The target is a DUF493 domain-containing protein from Deferribacter, or one domain of it: MNINIDEVIEFPTLYTFKIIGINTEIFKNKVILLFQNKKNKNLKFNLSKSNKYLSVTVEVEVINKDELFEIYKKIKNIQGVTYFL

The starting design is a helical minibinder of 93 residues: DEEEDVEDLIEFILENFEEVLKSEIKKAINKGLSTGFIRLLMIRIYFRLFSKIFDEDFFKKLFKEEGGDFEEKKALLMRRFRRIFERFLKLVQ

Predicted structure:
Amino acid sequence: MNINIDEVIEFPTLYTFKIIGINTEIFKNKVILLFQNKKNKNLKFNLSKSNKYLSVTVEVEVINKDELFEIYKKIKNIQGVTYFL
Amino acid sequence: DEEEDVEDLIEFILENFEEVLKSEIKKAINKGLSTGFIRLLMIRIYFRLFSKIFDEDFFKKLFKEEGGDFEEKKALLMRRFRRIFERFLKLVQ
Repeated sequence: MNINIDEVIEFPTLYTFKIIGINTEIFKNKVILLFQNKKNKNLKFNLSKSNKYLSVTVEVEVINKDELFEIYKKIKNIQGVTYFL
Repeated sequence: DEEEDVEDLIEFILENFEEVLKSEIKKAINKGLSTGFIRLLMIRIYFRLFSKIFDEDFFKKLFKEEGGDFEEKKALLMRRFRRIFERFLKLVQ
């Protein structure tokens, strides 16, 4: 069974991204920059037990599936990213 | 210690995955979606994302693919994710 996220989500919507990477100012700032011009953002930062990894939770209004996939492509290319949803 | 760093990352990823599931379930309930529809939606959305995000390259980077225990480590991690997902499916009954 193939499930496509854009076939289930009605746009525009508030979409929550969760991005995990190394806990560096470079990684943190690249995530912030990616979302600086997005409407209704709400960034939250959490650290792993060792403080070595940072998670960024950001809630963003996404207007269509093309914007959603473009954001994911940009997240994938952030230096220091290890995991994202 | 590299092994401690890998486990710290794994636990962190699992915690954040759980947080996403909780958040999505809460939003669906707040929108008034039926229990049956929420369960179906959860299966459809996260099964596909789960499969694509946890591809072979992810596991190779995480475990550095060092010999015969790679497949066992991969299976154990996949089981941890499945248990979280199954727990949340039970909550949406």

The binder's first helix lies along the target's strands, past K18, I20, Y53 and S55, and reaches a loop bearing S48, K49, S50 and K52. Its second and third helices meet target Y83 and L85. All structures and outcomes here are computed predictions; none comes from an assay.

## Round 1: V20L

Binder V20, in the first helix, rests against target K18 and L85. With leucine there, the design is a far better predicted binder. L20 keeps these partners and reaches target T16, while binder L49 now meets target L85. The longer side chain probably fills space that valine leaves open, and leucine also suits a helix better. This becomes the working design.

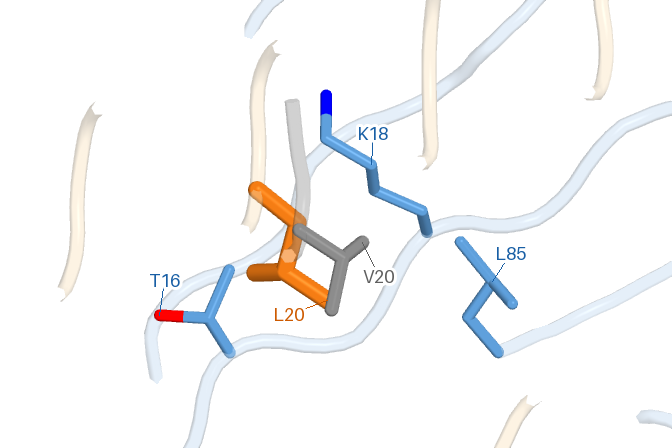
V20L beside target T16, K18 and L85, with the old side chain gray, the new one orange and target residues blue. Dashes in these pictures mark polar contacts in a single prediction; the discussion ignores those that don't recur across predictions.

## Round 2: K52Q and F58K

Binder K52, in the second helix, lies against target F84, and F58, in the third, against Y83. Replacing both leaves predicted binding about the same. Q52 touches target Y83 and F84 and hydrogen-bonds to the F84 backbone, while K58 shifts to T82. Binder E11 loses its salt bridge to target K49, and R44 gains one to target D6. These changes may offset one another, and neither mutation is kept.

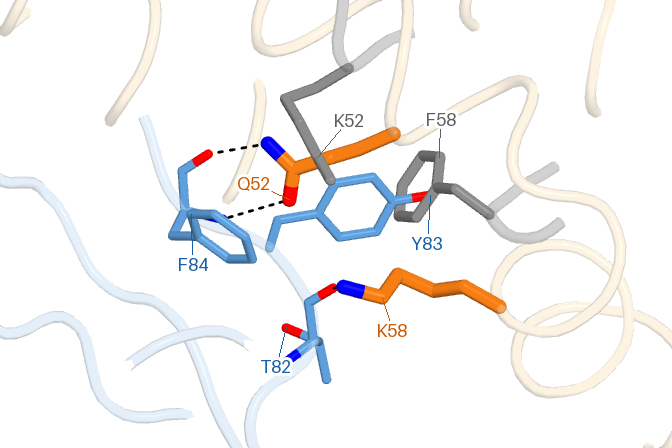
K52Q and F58K with target T82, Y83 and F84.

## Round 3: D8E and F12L

In the first helix, binder D8 hydrogen-bonds to target S48, S50 and the K49 backbone. F12 spreads across I20, N46 to S48, and Y53 to S55. The double mutant is a comparable predicted binder. E8 preserves the loop bonds and reaches target Y53, whereas L12 retains only I20 and S55. The ring's broad coverage seems dispensable here, but the pair is not adopted.

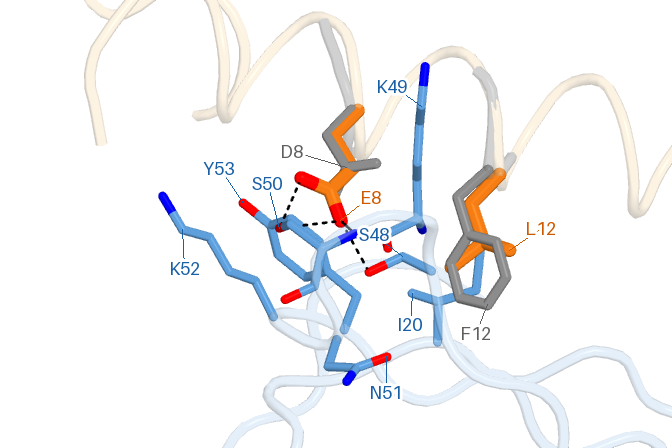
D8E and F12L with target I20 and S48 through Y53.

## Round 4: D8W and F58E

Tryptophan replaces the binder aspartate that bonds to the target's S48–S50 loop, and glutamate replaces the ring on target Y83. The result is a far poorer predicted binder, with no reliable placement on the target. A bulky ring may disrupt the loop bonds, or a negative charge may sit badly by Y83; the two effects cannot be separated.

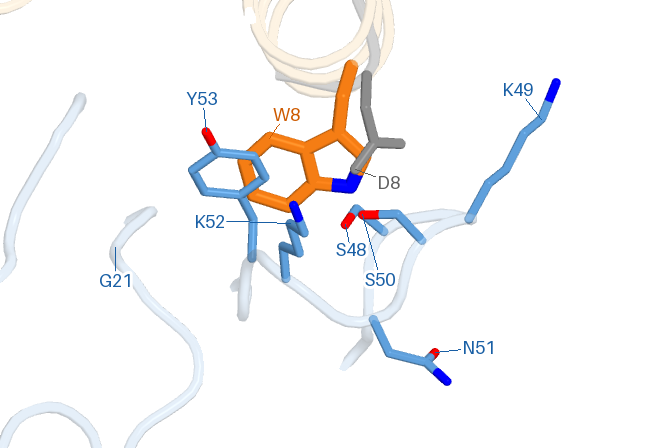
D8W, laid onto the working design's pose, with target G21 and S48 through Y53.

## Round 5: D8Y and F17S

Binder D8 again gives up its loop-binding carboxylate, and F17, which only grazes target L85, becomes serine. This variant is a poorer predicted binder. Y8 finds no lasting partner, S17 remains marginal, and binder E11 loses its salt bridge. The missing loop bonds are a plausible cause, though removing F17 could also disturb the binder's own packing.

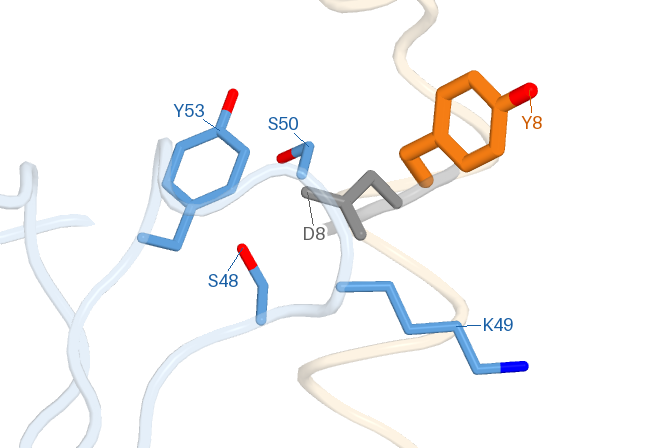
D8Y with target S48, K49, S50 and Y53.

## Round 6: N16I and R44G

Binder N16, in the first helix, hydrogen-bonds to target K18 and S55 and lies against I20. R44, in the second, just brushes target I5 and I9. Together the mutations make little difference to predicted binding. I16 packs against target K18, I20 and L85, and G44 stays peripheral. Nonpolar contact may compensate for the lost hydrogen bonds. The working design stands.

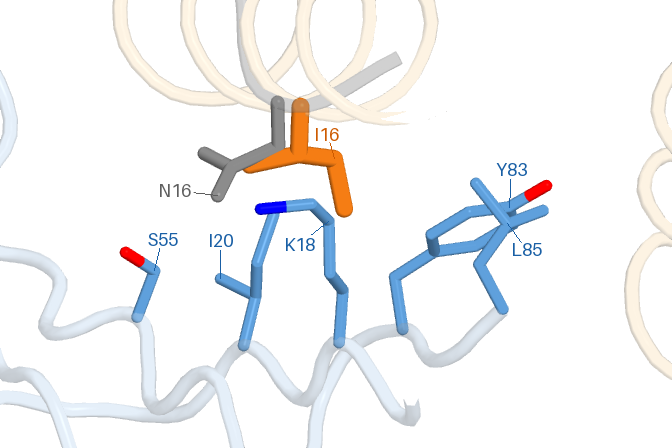
N16I with target K18, I20, S55, Y83 and L85.

## Round 7: F58L

Binder F58, which leans on target Y83, now changes alone. The leucine version is an equivalent predicted binder and is set aside. L58 touches target Y83 and F84, suggesting that this edge needs no aromatic partner.

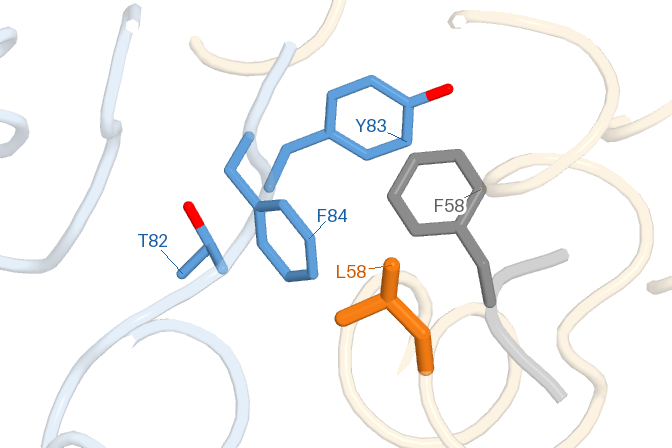
F58L with target T82, Y83 and F84.

## Round 8: D8E

This mutation lengthens the binder acid bonded to target S48, K49 and S50. Predicted binding holds level. E8 keeps those bonds, adds one to the S50 backbone and touches target K52 and Y53. The carboxylate probably does the useful work at either length, and aspartate stays.

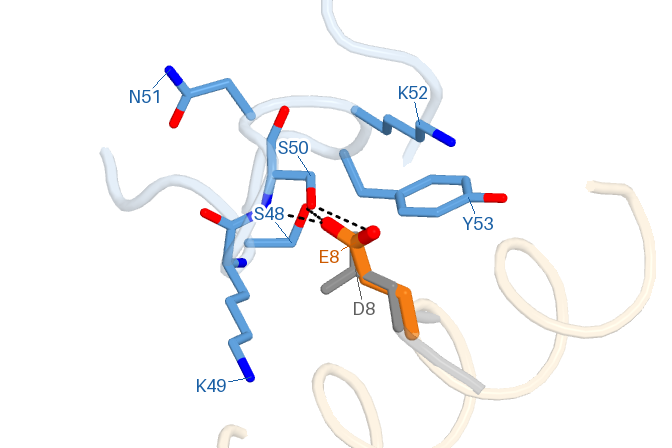
D8E with target S48 through Y53.

## Round 9: E24S

Binder E24, farther along the first helix, hydrogen-bonds to target T16. With serine, the design is neither a better nor a poorer predicted binder. S24 makes no persistent contact, so the original bond likely contributes little, as is common where water competes. The mutation is not kept.

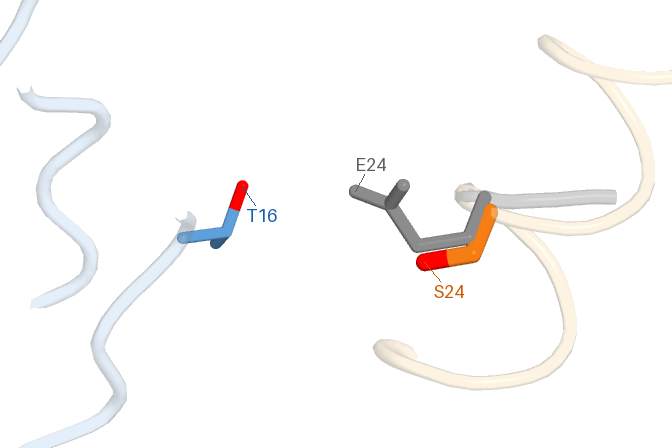
E24S with target T16.

## Round 10: K52V

Valine replaces binder K52, which lies against target F84. The design becomes a poorer predicted binder, and V52 has no stable contact with the target. Lysine and glutamine both reach F84, so the short, branched valine probably lacks the necessary length; it is also less comfortable in a helix. Lysine remains.

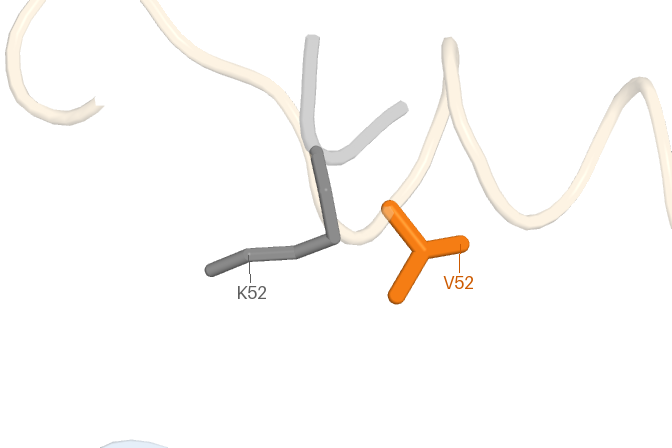
K52V, with the old binder laid onto the new pose and no target residue near enough to draw.

## Round 11: K27E

In the working design, binder K27 of the first helix forms a salt bridge with target E59. Reversing its charge yields a similar predicted binder, even though E27 sits near the like-charged E59. Perhaps solvent screens this pair, but the contacts alone do not explain the tolerance. K27 is retained.

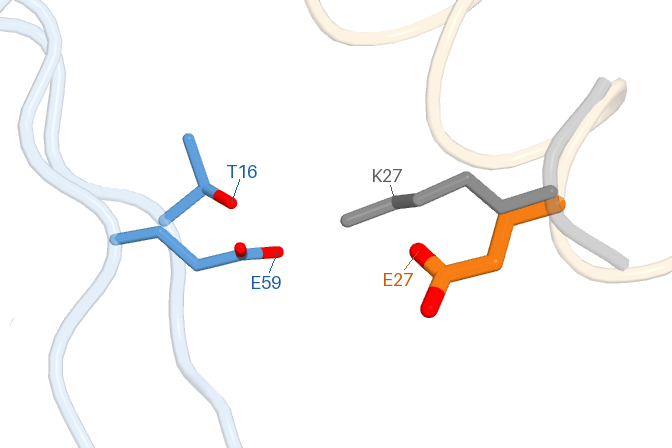
K27E with target T16 and E59.

## Round 12: L9I

Binder L9, early in the first helix, packs against target Y53 and T82. Its isomer leaves predicted binding essentially unchanged. I9 in the binder meets the same partners, so the branching pattern appears unimportant, and leucine stays.

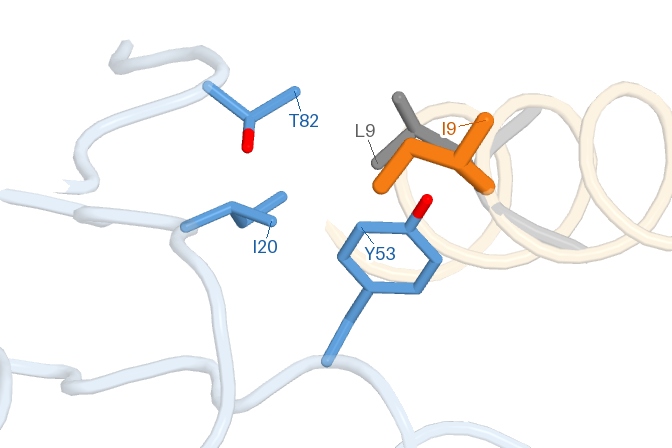
L9I with target I20, Y53 and T82.

## Round 13: N16Y

Tyrosine takes the place of binder N16, which sits among target K18, I20 and S55. This is a far poorer predicted binder, for which no dependable complex emerges. Since isoleucine is tolerated in round 6 without the hydrogen bonds, size is the likelier problem: the ring may not fit between helix and strands.

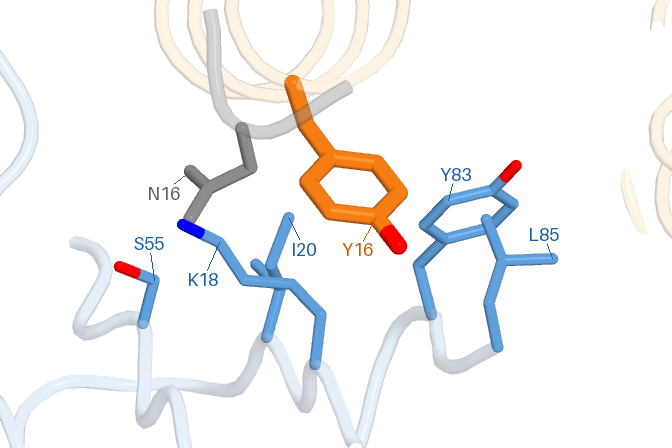
N16Y with target K18, I20, S55, Y83 and L85.

## Round 14: F12L and L49A

Binder F12 covers the strand surface around target I20, Y53 and S55, while L49, in the second helix, packs against Y83 and L85. Shrinking both gives a better predicted binder. L12 touches target I20, S48, Y53 and S55, and the backbone of A49 hydrogen-bonds to Y83. Elsewhere, binder L40 meets target V8 and R44 bonds to D6 and Y15, although N16 loses its hydrogen bond to K18.

Smaller side chains may let the helices settle more closely. F12L brings no gain alongside D8E in round 3, but neither mutation is tested alone, so the credit belongs to the pair. Both join V20L in the working design.

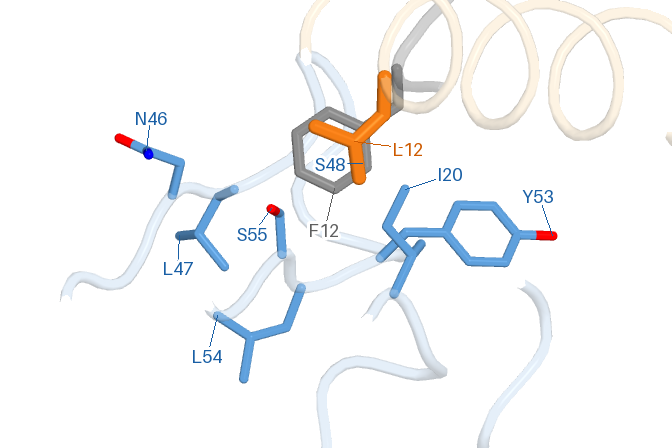
F12L with target I20, N46 to S48, and Y53 to S55.

## Round 15: K52Q

Binder K52 still rests on target F84 when glutamine is tried by itself. The outcome is a comparable predicted binder, not carried forward. Q52 touches target Y83 and F84, supporting the idea that reach matters more here than charge.

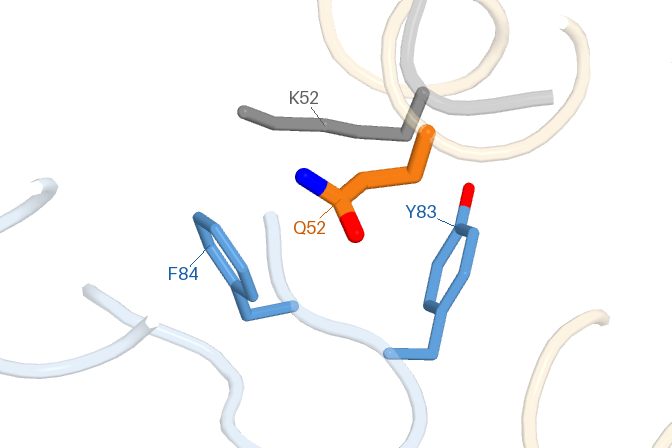
K52Q with target Y83 and F84.

## Round 16: D8E

Binder D8 now bonds to the target S48 and S50 side chains and the K49 and S50 backbone. Glutamate again leaves predicted binding level. E8 keeps the serine bonds and shifts its backbone partners to target S50, N51 and K52. The loop seems to offer alternative ways of holding an acid, and D8 stays.

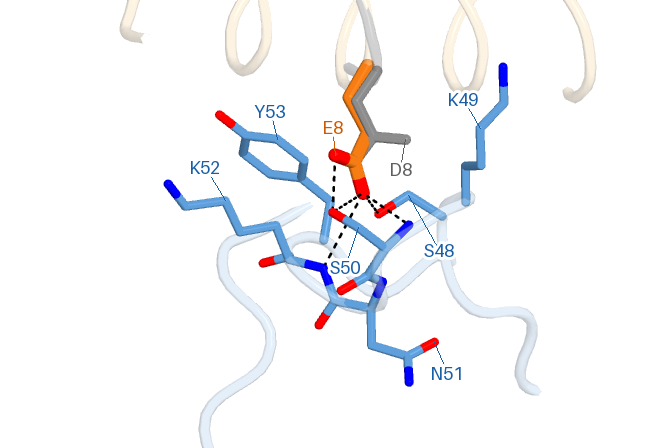
D8E with target S48 through Y53.

## Round 17: D8E and K52Q

These mutations combine changes to the binder's contacts with the target's serine loop and F84. The pair is no better or poorer a predicted binder. E8 holds the loop and Q52 touches target Y83 and F84, while binder E11 loses its salt bridge. Each likely just fills its predecessor's role, so neither is adopted.

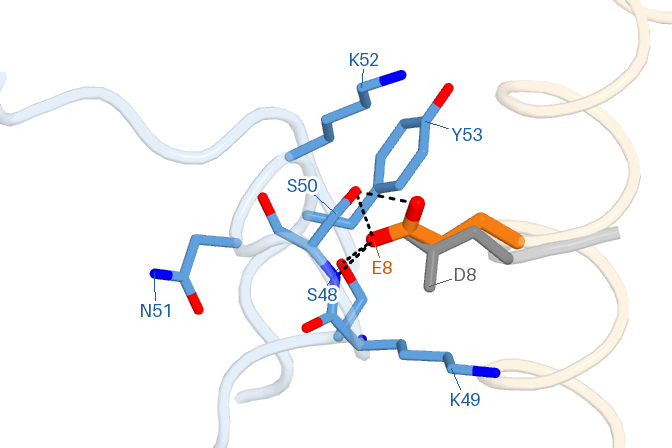
D8E with target S48 through Y53.

## Round 18: F47H

Binder F47, in the second helix, has no consistent target partner. Histidine makes little difference to predicted binding and likewise finds none. Nearby, binder R48 moves from target Y72 toward Y15 and T16, and the L40–V8 and R44–D6 contacts disappear. This flank apparently accepts several arrangements. F47 remains.

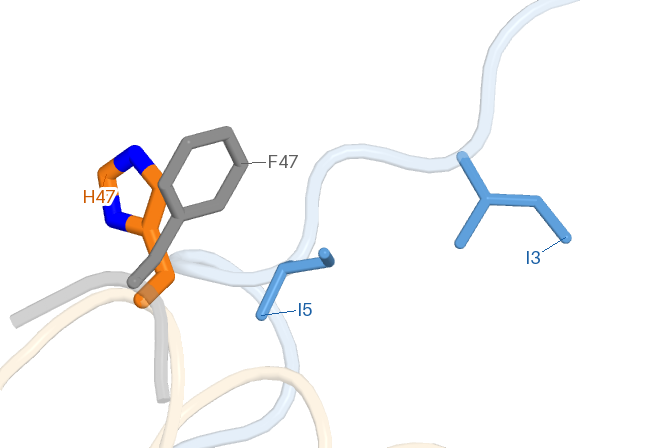
F47H with target I3 and I5.

## Round 19: R48K and K52Q

In the second helix, binder R48 packs against and hydrogen-bonds to target Y72, and K52 touches F84. The variant is an equivalent predicted binder. K48 keeps only the packing, while Q52 meets target Y83 and F84 and bonds to the F84 backbone. Arginine's hydrogen bond thus seems optional, and the working design is unchanged.

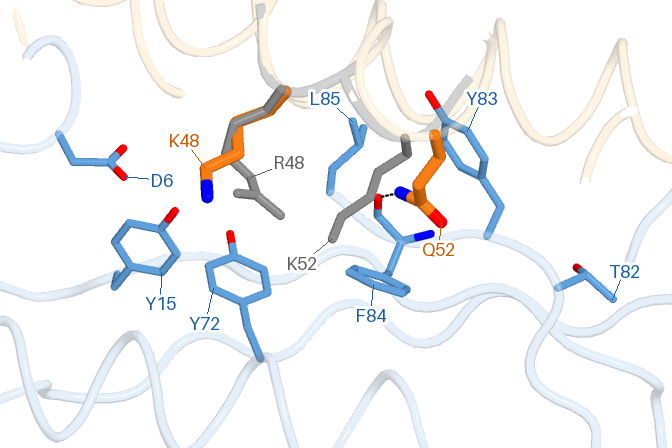
R48K and K52Q with target D6, Y15, Y72 and T82 through L85.

## What the target asks of a binder

The best design, from round 14, carries F12L, V20L and L49A and is a far better predicted binder than the start, with a confidently modelled interface: DEEEDVEDLIELILENFEELLKSEIKKAINKGLSTGFIRLLMIRIYFRAFSKIFDEDFFKKLFKEEGGDFEEKKALLMRRFRRIFERFLKLVQ

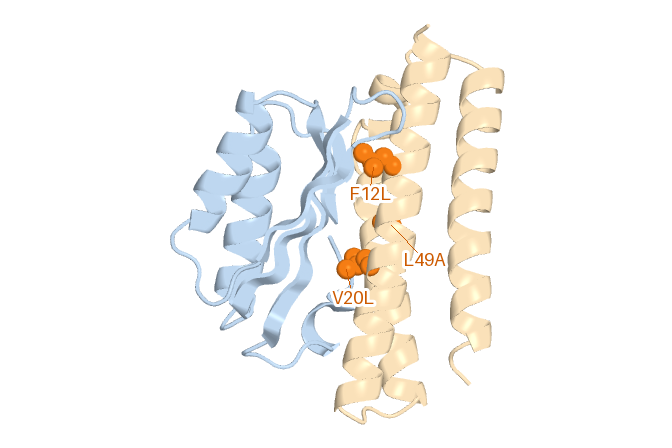
The final complex, with the target pale blue, the binder pale orange and side chains that differ from the start as orange spheres.

The predictions favor a first helix that lays medium-sized nonpolar side chains on the target's strands. Leucine at binder position 20, against target T16, K18 and L85, gives the clearest gain. Leucine at 12, over target I20 and Y53, is favored together with alanine at 49, beside target Y83. Position 9 accepts leucine or isoleucine, and the untested I13 and I53 complete the packing around target Y83.

At the target's serine loop, the predictions favor an acid of either length at binder position 8; both aromatic replacements fare worse, though each comes with another mutation. Position 16 needs a compact side chain, and tyrosine should be avoided. Position 52 needs lysine or glutamine, long enough to reach target F84, rather than valine. Positions 24, 27, 47 and 48 tolerate the changes tried, as does 58 with leucine or lysine, and extra contacts at the margins do not by themselves improve predicted binding.